Interviewer: The target is an ASCH domain-containing protein from Pseudomonadota: MKIKALSVVAPSGTLIARGEKTLEVRRWHPDIASDEELLIIENRHYLRQDGEEDPDGHAVALVRVKTIRPFEKADIPAACASYYEDGWLAWELTDIRPVLCDQKVVAARGIYQVELDDVLLTSGTRKQEKQGRES

The starting minibinder is: SEEELKRIMRERLRKYPDETLSQFKERLIQEHPEMKEEIRKFFAQFDEQDPDQAQDYIRKDLLK

Backbone model:
């Protein structure tokens, strides 16, 4: 299947999967409809340059983006942020479903397409699972 | 040069540690108009990802 994805730098993806972070913070509007699923890919590197990718991304959650609105001071806790500025956008995340995937997924900038076999994504309740832990 | 820009940014960060990322960028441009495009190019690297994380990343990178 083809699915839209967004890369986030650790620990933001884990916080989303746990339901602790329910607002994503960006300075741009996502090219995604409210009825489309967004796959959250967590990686360890801040992607600075156009075309930069990180092969060590991990799928951590499926979400939907309901409302994109100006970020406000009261949003700091839900965004798990340290401050706020005018011009930030809050992306309200809904229908958050933690996922597990044995294959790494490339992390890239912006909203991008990922081609995955549906059987590779399992709906999981492995809370706090972010990196390869032994079972 | 990139090294000169980093030195200028480092000095400003020490002098004004409470500036937000937007204030830091705009005031750098105001004080160093000759470096305007270098400053814009540096900060464009951080326009896509979470701006809260960008501030922490830049501060850590400059203060090492």
């Amino acid at each position: 299947m083809k699915i839209k994805a967004l890369s986030v730098v650790a620990p933001s993806g884990t916080l989303i999967a746990r339901g602790e972070k329910t607002l994503e913070v960006r300075r741009w509007h996502p090219d995604i409809a409210s009825d489309e699923e967004l796959l959250i890919i967590e990686n360890r590197h801040y992607l600075r340059q156009d075309g930069e990718e990180d092969p060590d991304g991990h799928a951590v959650a499926l979400v939907r983006v309901k409302t994109i609105r100006p970020f406000e001071k009261a949003d700091i806790p839900a965004a798990c942020a340290s401050y706020y500025e005018d011009g930030w956008l809050a992306w309200e995340l809904t229908d958050i479903r933690p996922v597990l995937c044995d294959q790494k997924v490339v992390a890239a900038r912006g909203i991008y397409q990922v081609e995955l076999d549906d059987v590779l994504l399992t709906s999981g309740t492995r809370k706090q699972e972010k990196q390869g832990r032994e079972s | 040069s990139e090294e000169e820009l980093k030195r200028i940014m480092r000095e400003r960060l020490r002098k004004y540690p409470d500036e937000t990322l937007s204030q830091f960028k705009e005031r750098l441009i105001q004080e160093h108009p000759e470096m305007k495009e270098e400053i814009r190019k540096f900060f464009a690297q951080f326009d896509e990802q979470d701006p809260d994380q960008a501030q922490d990343y830049i501060r850590k990178d400059l203060l090492k």

Designer: Every structure and binding outcome here is a computational prediction, not a measurement.

Interviewer: Binder Q45 hydrogen-bonds to target R48, and P51 rests against target V25, R27 and W88. Is binding worse or better with Q45→W and P51→I?

Designer: Neither; predicted binding is about the same, so the starting design remains our template. W45 lies against target Y46 and R48, and I51 reaches target F71 and Y83. But the binder shifts, and its F46 and E48 lose contacts, perhaps cancelling those gains.

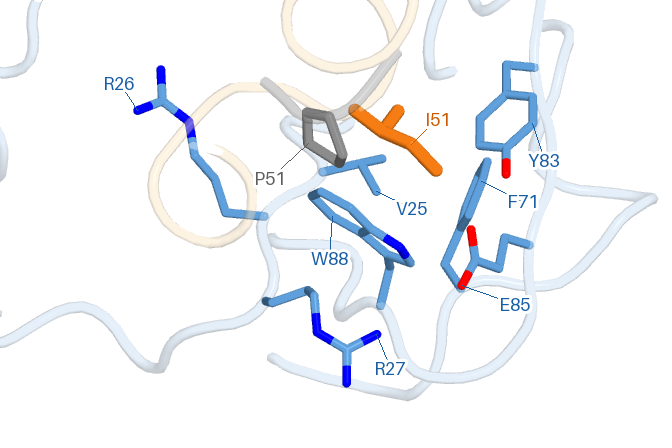
P51→I near target V25, F71, Y83 and W88, with the old side chain gray, the new one orange and target residues blue. The close-ups each come from a single predicted structure, whose polar contacts are dashed; the discussion ignores those that don't recur across predictions.

Interviewer: Binder A44 has no steady contact, F46 touches target Y46 and R48, E48 pairs with target R26, and D50 sits near target E24. Should I expect A44→M, F46→Y, E48→G and D50→N to change binding?

Designer: Yes, much for the worse in the prediction. No reliable binding arrangement emerges. Glycine cannot keep the salt bridge, which may contribute.

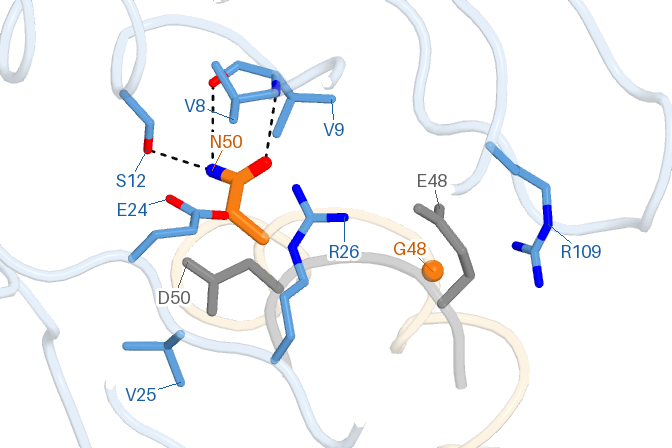
D50→N and E48→G, with target E24, R26 and R109.

Interviewer: Binder F46, A54 and Y57 all touch target Y46, and Y57 hydrogen-bonds to target R48. What happens with F46→Y, A54→Q and Y57→F?

Designer: Predicted binding drops sharply, and the binder's placement becomes uncertain. Added polar groups might crowd target Y46, though no substitution can be singled out.

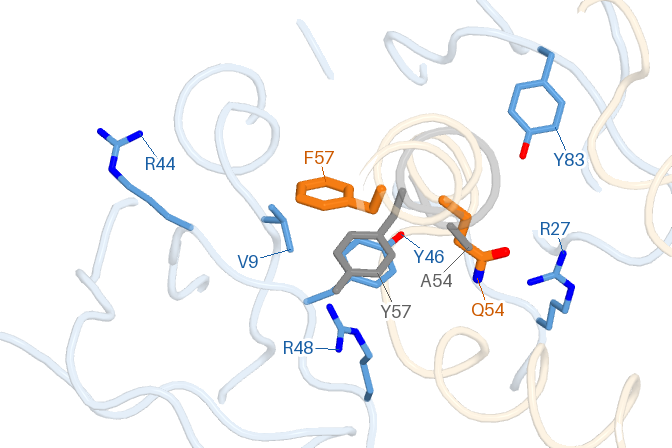
Y57→F and A54→Q, with target Y46 and R48.

Interviewer: Do F46→L, E48→D and P51→R make a better or worse binder? The old residues touch target Y46, R26 and W88, respectively.

Designer: A much worse one is predicted, with no dependable contacts to inspect. Arginine may fit poorly where compact proline sat, close to the target's positive R27.

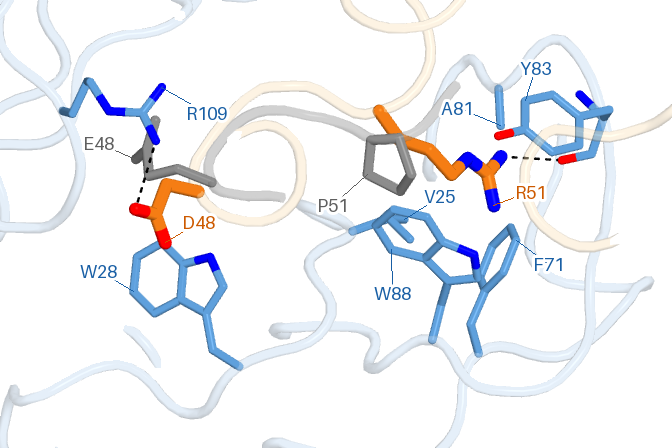
E48→D and P51→R, with target V25, W28 and W88.

Interviewer: Binder Q49 hydrogen-bonds to the backbone of target L47 and, like A54, touches target Y46. Do Q49→M and A54→Y hurt binding?

Designer: No, modelled binding is essentially unchanged, and the template stays. M49 still touches target Y46, while Y54 meets target W88 as the binder shifts. New backbone hydrogen bonds elsewhere may offset the lost contacts.

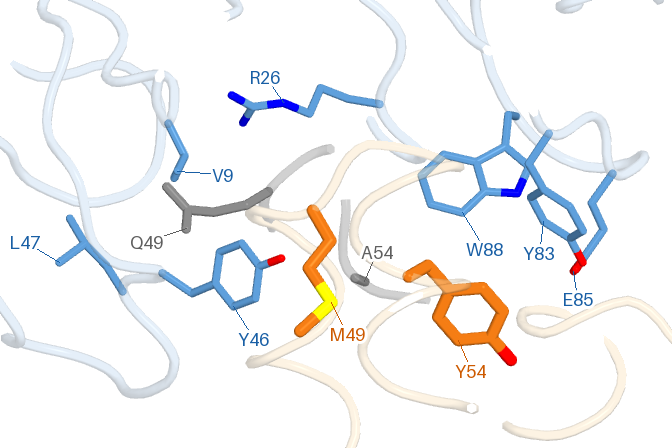
Q49→M and A54→Y, with target Y46, L47 and W88.

Interviewer: Binder E48 pairs with target R26, and D52 touches target A81, S82, Y83 and W88. What is the expected effect of E48→D and D52→E?

Designer: They are expected to enhance binding, and this variant becomes the template. D48 keeps the salt bridge, and E52 keeps hydrogen bonds to target S82. Binder F46 gains a backbone hydrogen bond to target R27, and Q49 now touches target R26. With charges preserved, the altered lengths may seat this stretch better.

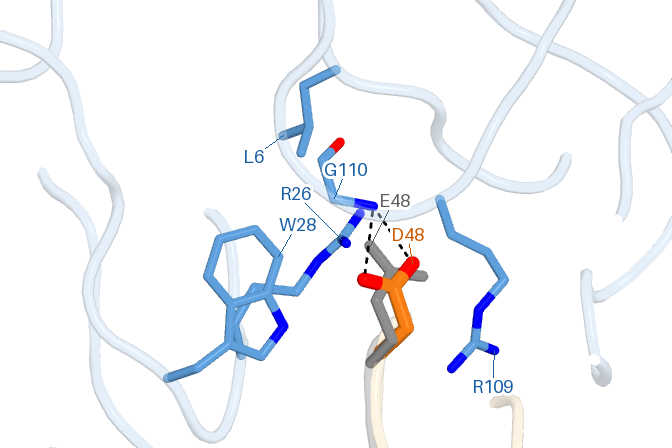
E48→D, with target R26, W28, R109 and G110.

Interviewer: In this template, S22 hydrogen-bonds to target E85, F42 grazes target R48, and D47 pairs with target R27. Is binding worse or better with S22→K, F42→A and D47→W?

Designer: Far worse, by the prediction, which finds no convincing complex. Losing two polar contacts could matter, and alanine might weaken the binder's own packing.

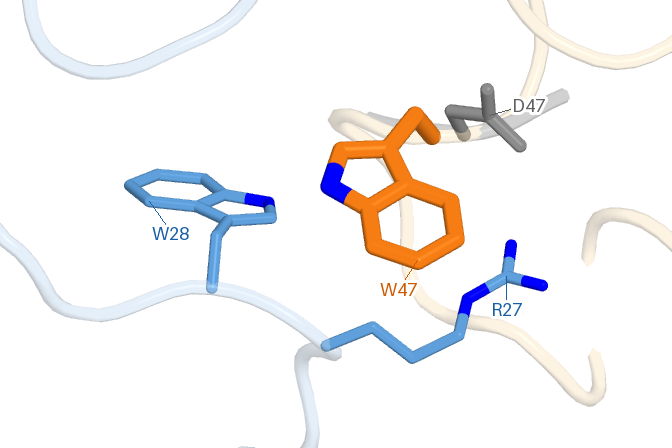
D47→W, with target R27 and W28.

Interviewer: Binder L21 grazes target R27 and E85, D47 pairs with that R27, and Q45 and Y57 hydrogen-bond to target R48. Would L21→E, Q45→E, D47→A and Y57→A leave binding intact or change it?

Designer: Change it, for the better in the prediction, and all four enter the template. E21 takes over the salt bridge to target R27, which A47 only brushes. E45 and the binder's existing D61 both pair with target R48, while A57 touches target Y46. Acids placed against these arginines plausibly explain the gain.

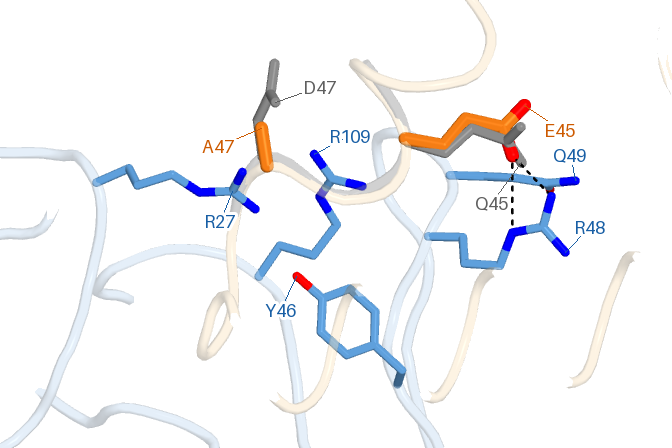
Q45→E and D47→A, with target R27, Y46 and R48.

Interviewer: Binder S1 has no steady contact, F42 grazes target R48, and Q55 hydrogen-bonds to target Y83. What happens with S1→G, F42→Y and Q55→Y?

Designer: Computed binding increases, making this the template. G1 makes no steady contact either, and Y42 and Y55 only brush target R48 and Y83. Binder E52 regains a contact with target W88 lost in the previous variant, but the contacts don't clearly explain the improvement.

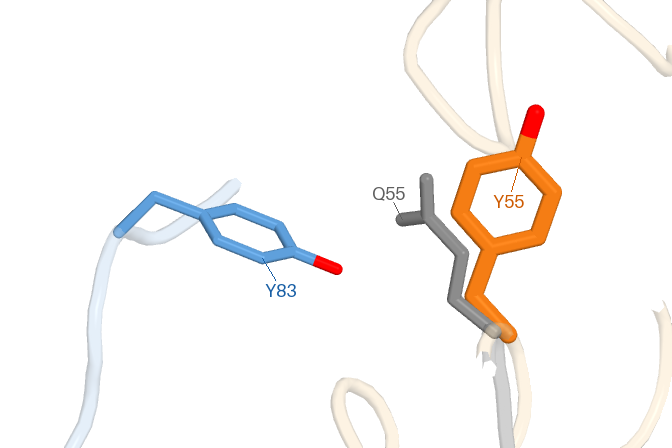
Q55→Y, with target Y83.

Interviewer: Binder S22 hydrogen-bonds to target E85, F46 lies against target Y46 and R48, and D61 pairs with that R48. Do S22→R, F46→E and D61→Y make a better or worse binder?

Designer: A far worse one, as modelled. R22 pairs with target D86 instead, E46 makes only a backbone hydrogen bond to target R109, and Y61 scarcely reaches target R48. The new bonds probably cannot replace the aromatic packing and the old salt bridge.

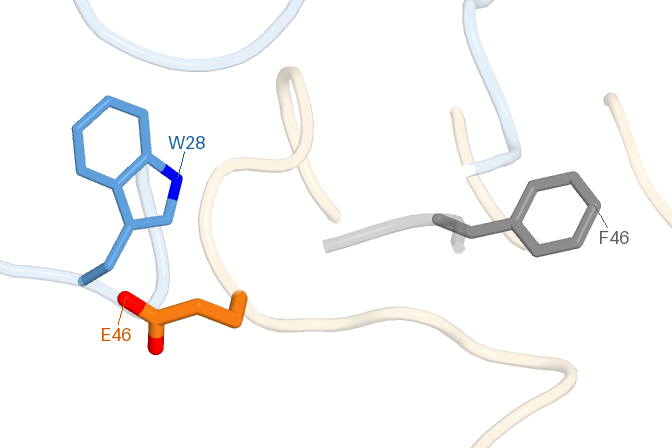
F46→E near target W28, with the old binder overlaid on the new pose.

Interviewer: Binder E45 and D61 pair with target R48, A47 grazes target R27, and E52 hydrogen-bonds to target S82. Do E45→D, A47→G, E52→I and D61→L hurt binding?

Designer: Yes, predicted binding suffers badly, with no trustworthy placement. Isoleucine and leucine cannot make the acids' side-chain bonds, a likely part of the cause.

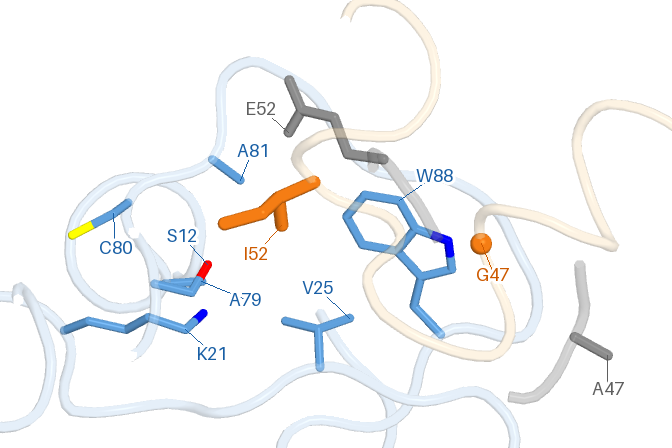
E52→I and A47→G, with target V25, A81 and W88.

Interviewer: Binder F46 and Q49 both touch target Y46, and Q49 hydrogen-bonds to the target backbone at S7 and L47. What is the expected effect of F46→P and Q49→M?

Designer: They are expected to diminish binding greatly, and the complex is left unresolved. Q49→M was tolerated in an earlier context, so I suspect proline, which removes the aromatic ring and may distort the helix.

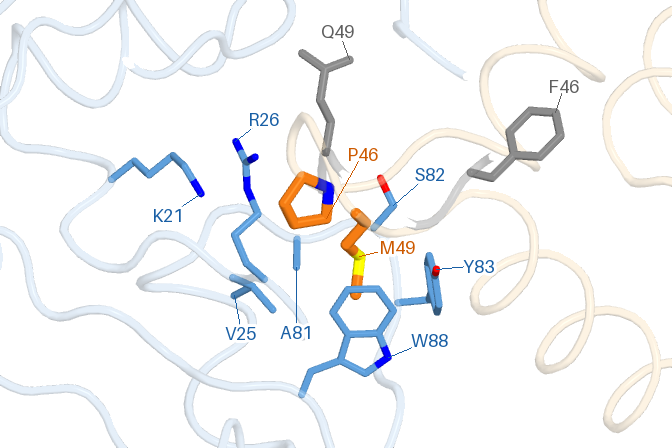
Q49→M and F46→P, with target R26, Y83 and W88.

Interviewer: Binder E21 pairs with target R27, F46 touches target Y46, D50 grazes target V25, and Q53 hydrogen-bonds to target V9 and S12. Is binding worse or better with E21→K, F46→Y, D50→Y and Q53→L?

Designer: Much worse, as computed. K21 pairs with target E85, both new tyrosines touch target Y46, and L53 makes little contact. The binder shifts, and its S22 loses the hydrogen bonds to target E85. The extra packing apparently cannot compensate for lost polar anchors.

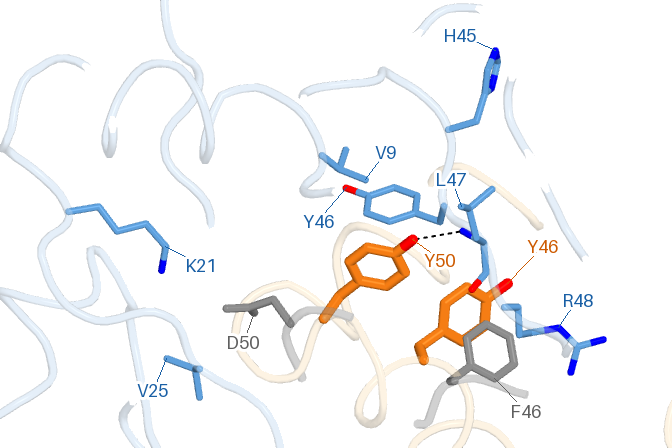
D50→Y and F46→Y, with target V9, Y46, L47 and R48.

Interviewer: Take binder E21, D50 and Q53 again, plus E52, which touches target S82, Y83 and W88. Should E21→P, D50→P, E52→D and Q53→V leave binding intact?

Designer: No, it is predicted to change much for the worse. In a shifted complex, P21 touches target Y83 and P50 touches target V25. D52 still bonds to target S82 but loses its packing, while V53 touches target V9 without hydrogen-bonding. Again, lost polar contacts may let the binder slip.

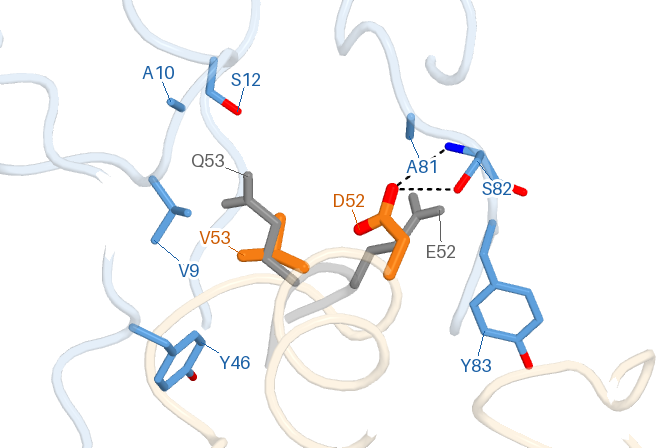
E52→D and Q53→V, with target V9, S12 and S82.

Interviewer: Binder E45 pairs with target R48, A47 grazes target R27, Q49 bonds to the target backbone, and E52 to target S82. What happens with E45→Q, A47→D, Q49→D and E52→D?

Designer: Modelled binding falls steeply. Q45 loses the salt bridge, D47 only skims target R27, and D49 loses the hydrogen bonds, though D52 keeps its partners. Removing the charge at binder position 45 and shortening 49 seem the likeliest causes.

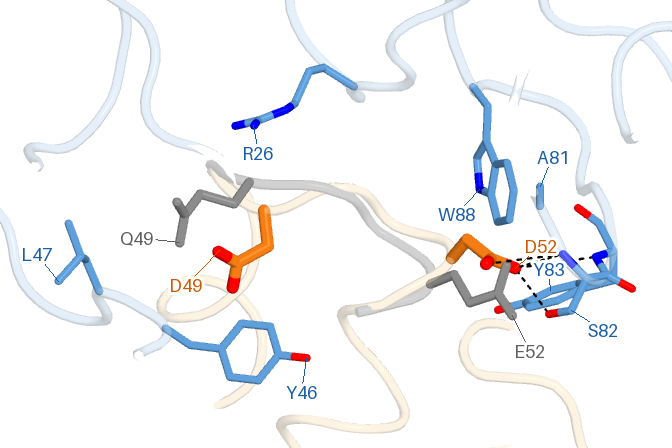
E52→D and Q49→D, with target Y46, L47, S82 and W88.

Interviewer: Binder Y42 only grazes target R48, and D50 only grazes target K21, V25, R26 and Y46. Do Y42→F and D50→H hurt binding?

Designer: Yes, severely in the prediction, leaving no well-defined complex. Such slight contacts don't explain it, although every variant replacing binder D50 fares badly.

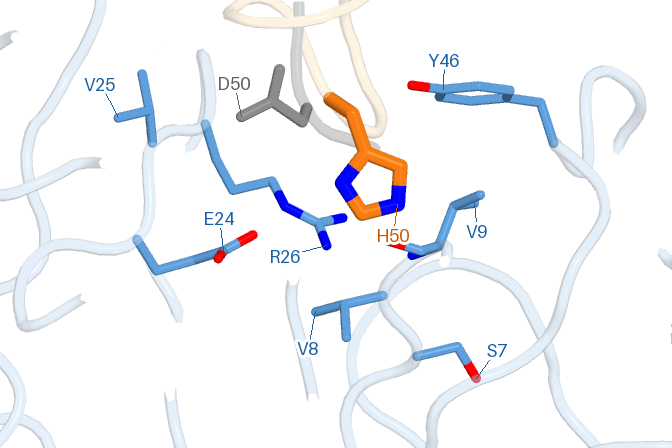
D50→H, with target E24, V25, R26 and Y46.

Interviewer: Which design is best overall?

Designer: The one carrying S1→G, L21→E, F42→Y, Q45→E, D47→A, E48→D, D52→E, Q55→Y and Y57→A, predicted to bind far better than the start: GEEELKRIMRERLRKYPDETESQFKERLIQEHPEMKEEIRKYFAEFADQDPEQAYDAIRKDLLK

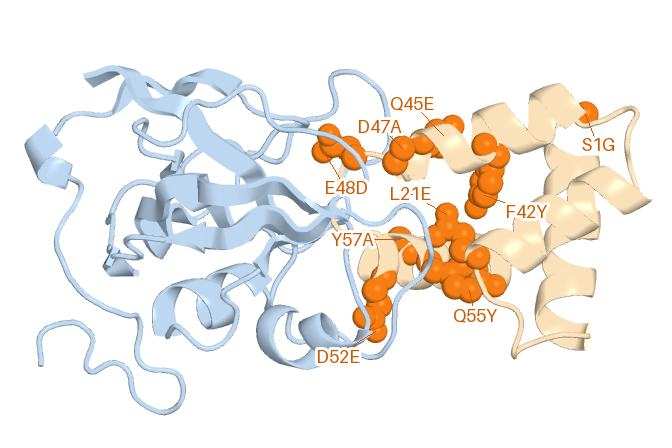
The final complex, with the target pale blue, the binder pale orange and side chains that differ from the start as orange spheres.

Interviewer: What does this target want from a binder?

Designer: The predictions favor acids facing its arginines: binder E21 at target R27, D48 at target R26, and E45 and D61 at target R48. They favor phenylalanine at binder position 46, against target Y46 and R48, and a nonpolar residue such as proline at 51, against target V25 and W88. Alanine suffices at binder positions 47, 54 and 57.

They also favor hydrogen bonds from binder S22 to target E85, Q49 to the backbone of target S7 and L47, E52 to target S82, and Q53 to target V9 and S12.

They disfavor replacing binder F46, even with tyrosine, or D50, and putting long basic residues at 22 or hydrophobic ones at 52, 53 or 61. Since the substitutions always come in groups, each single-position preference remains an inference.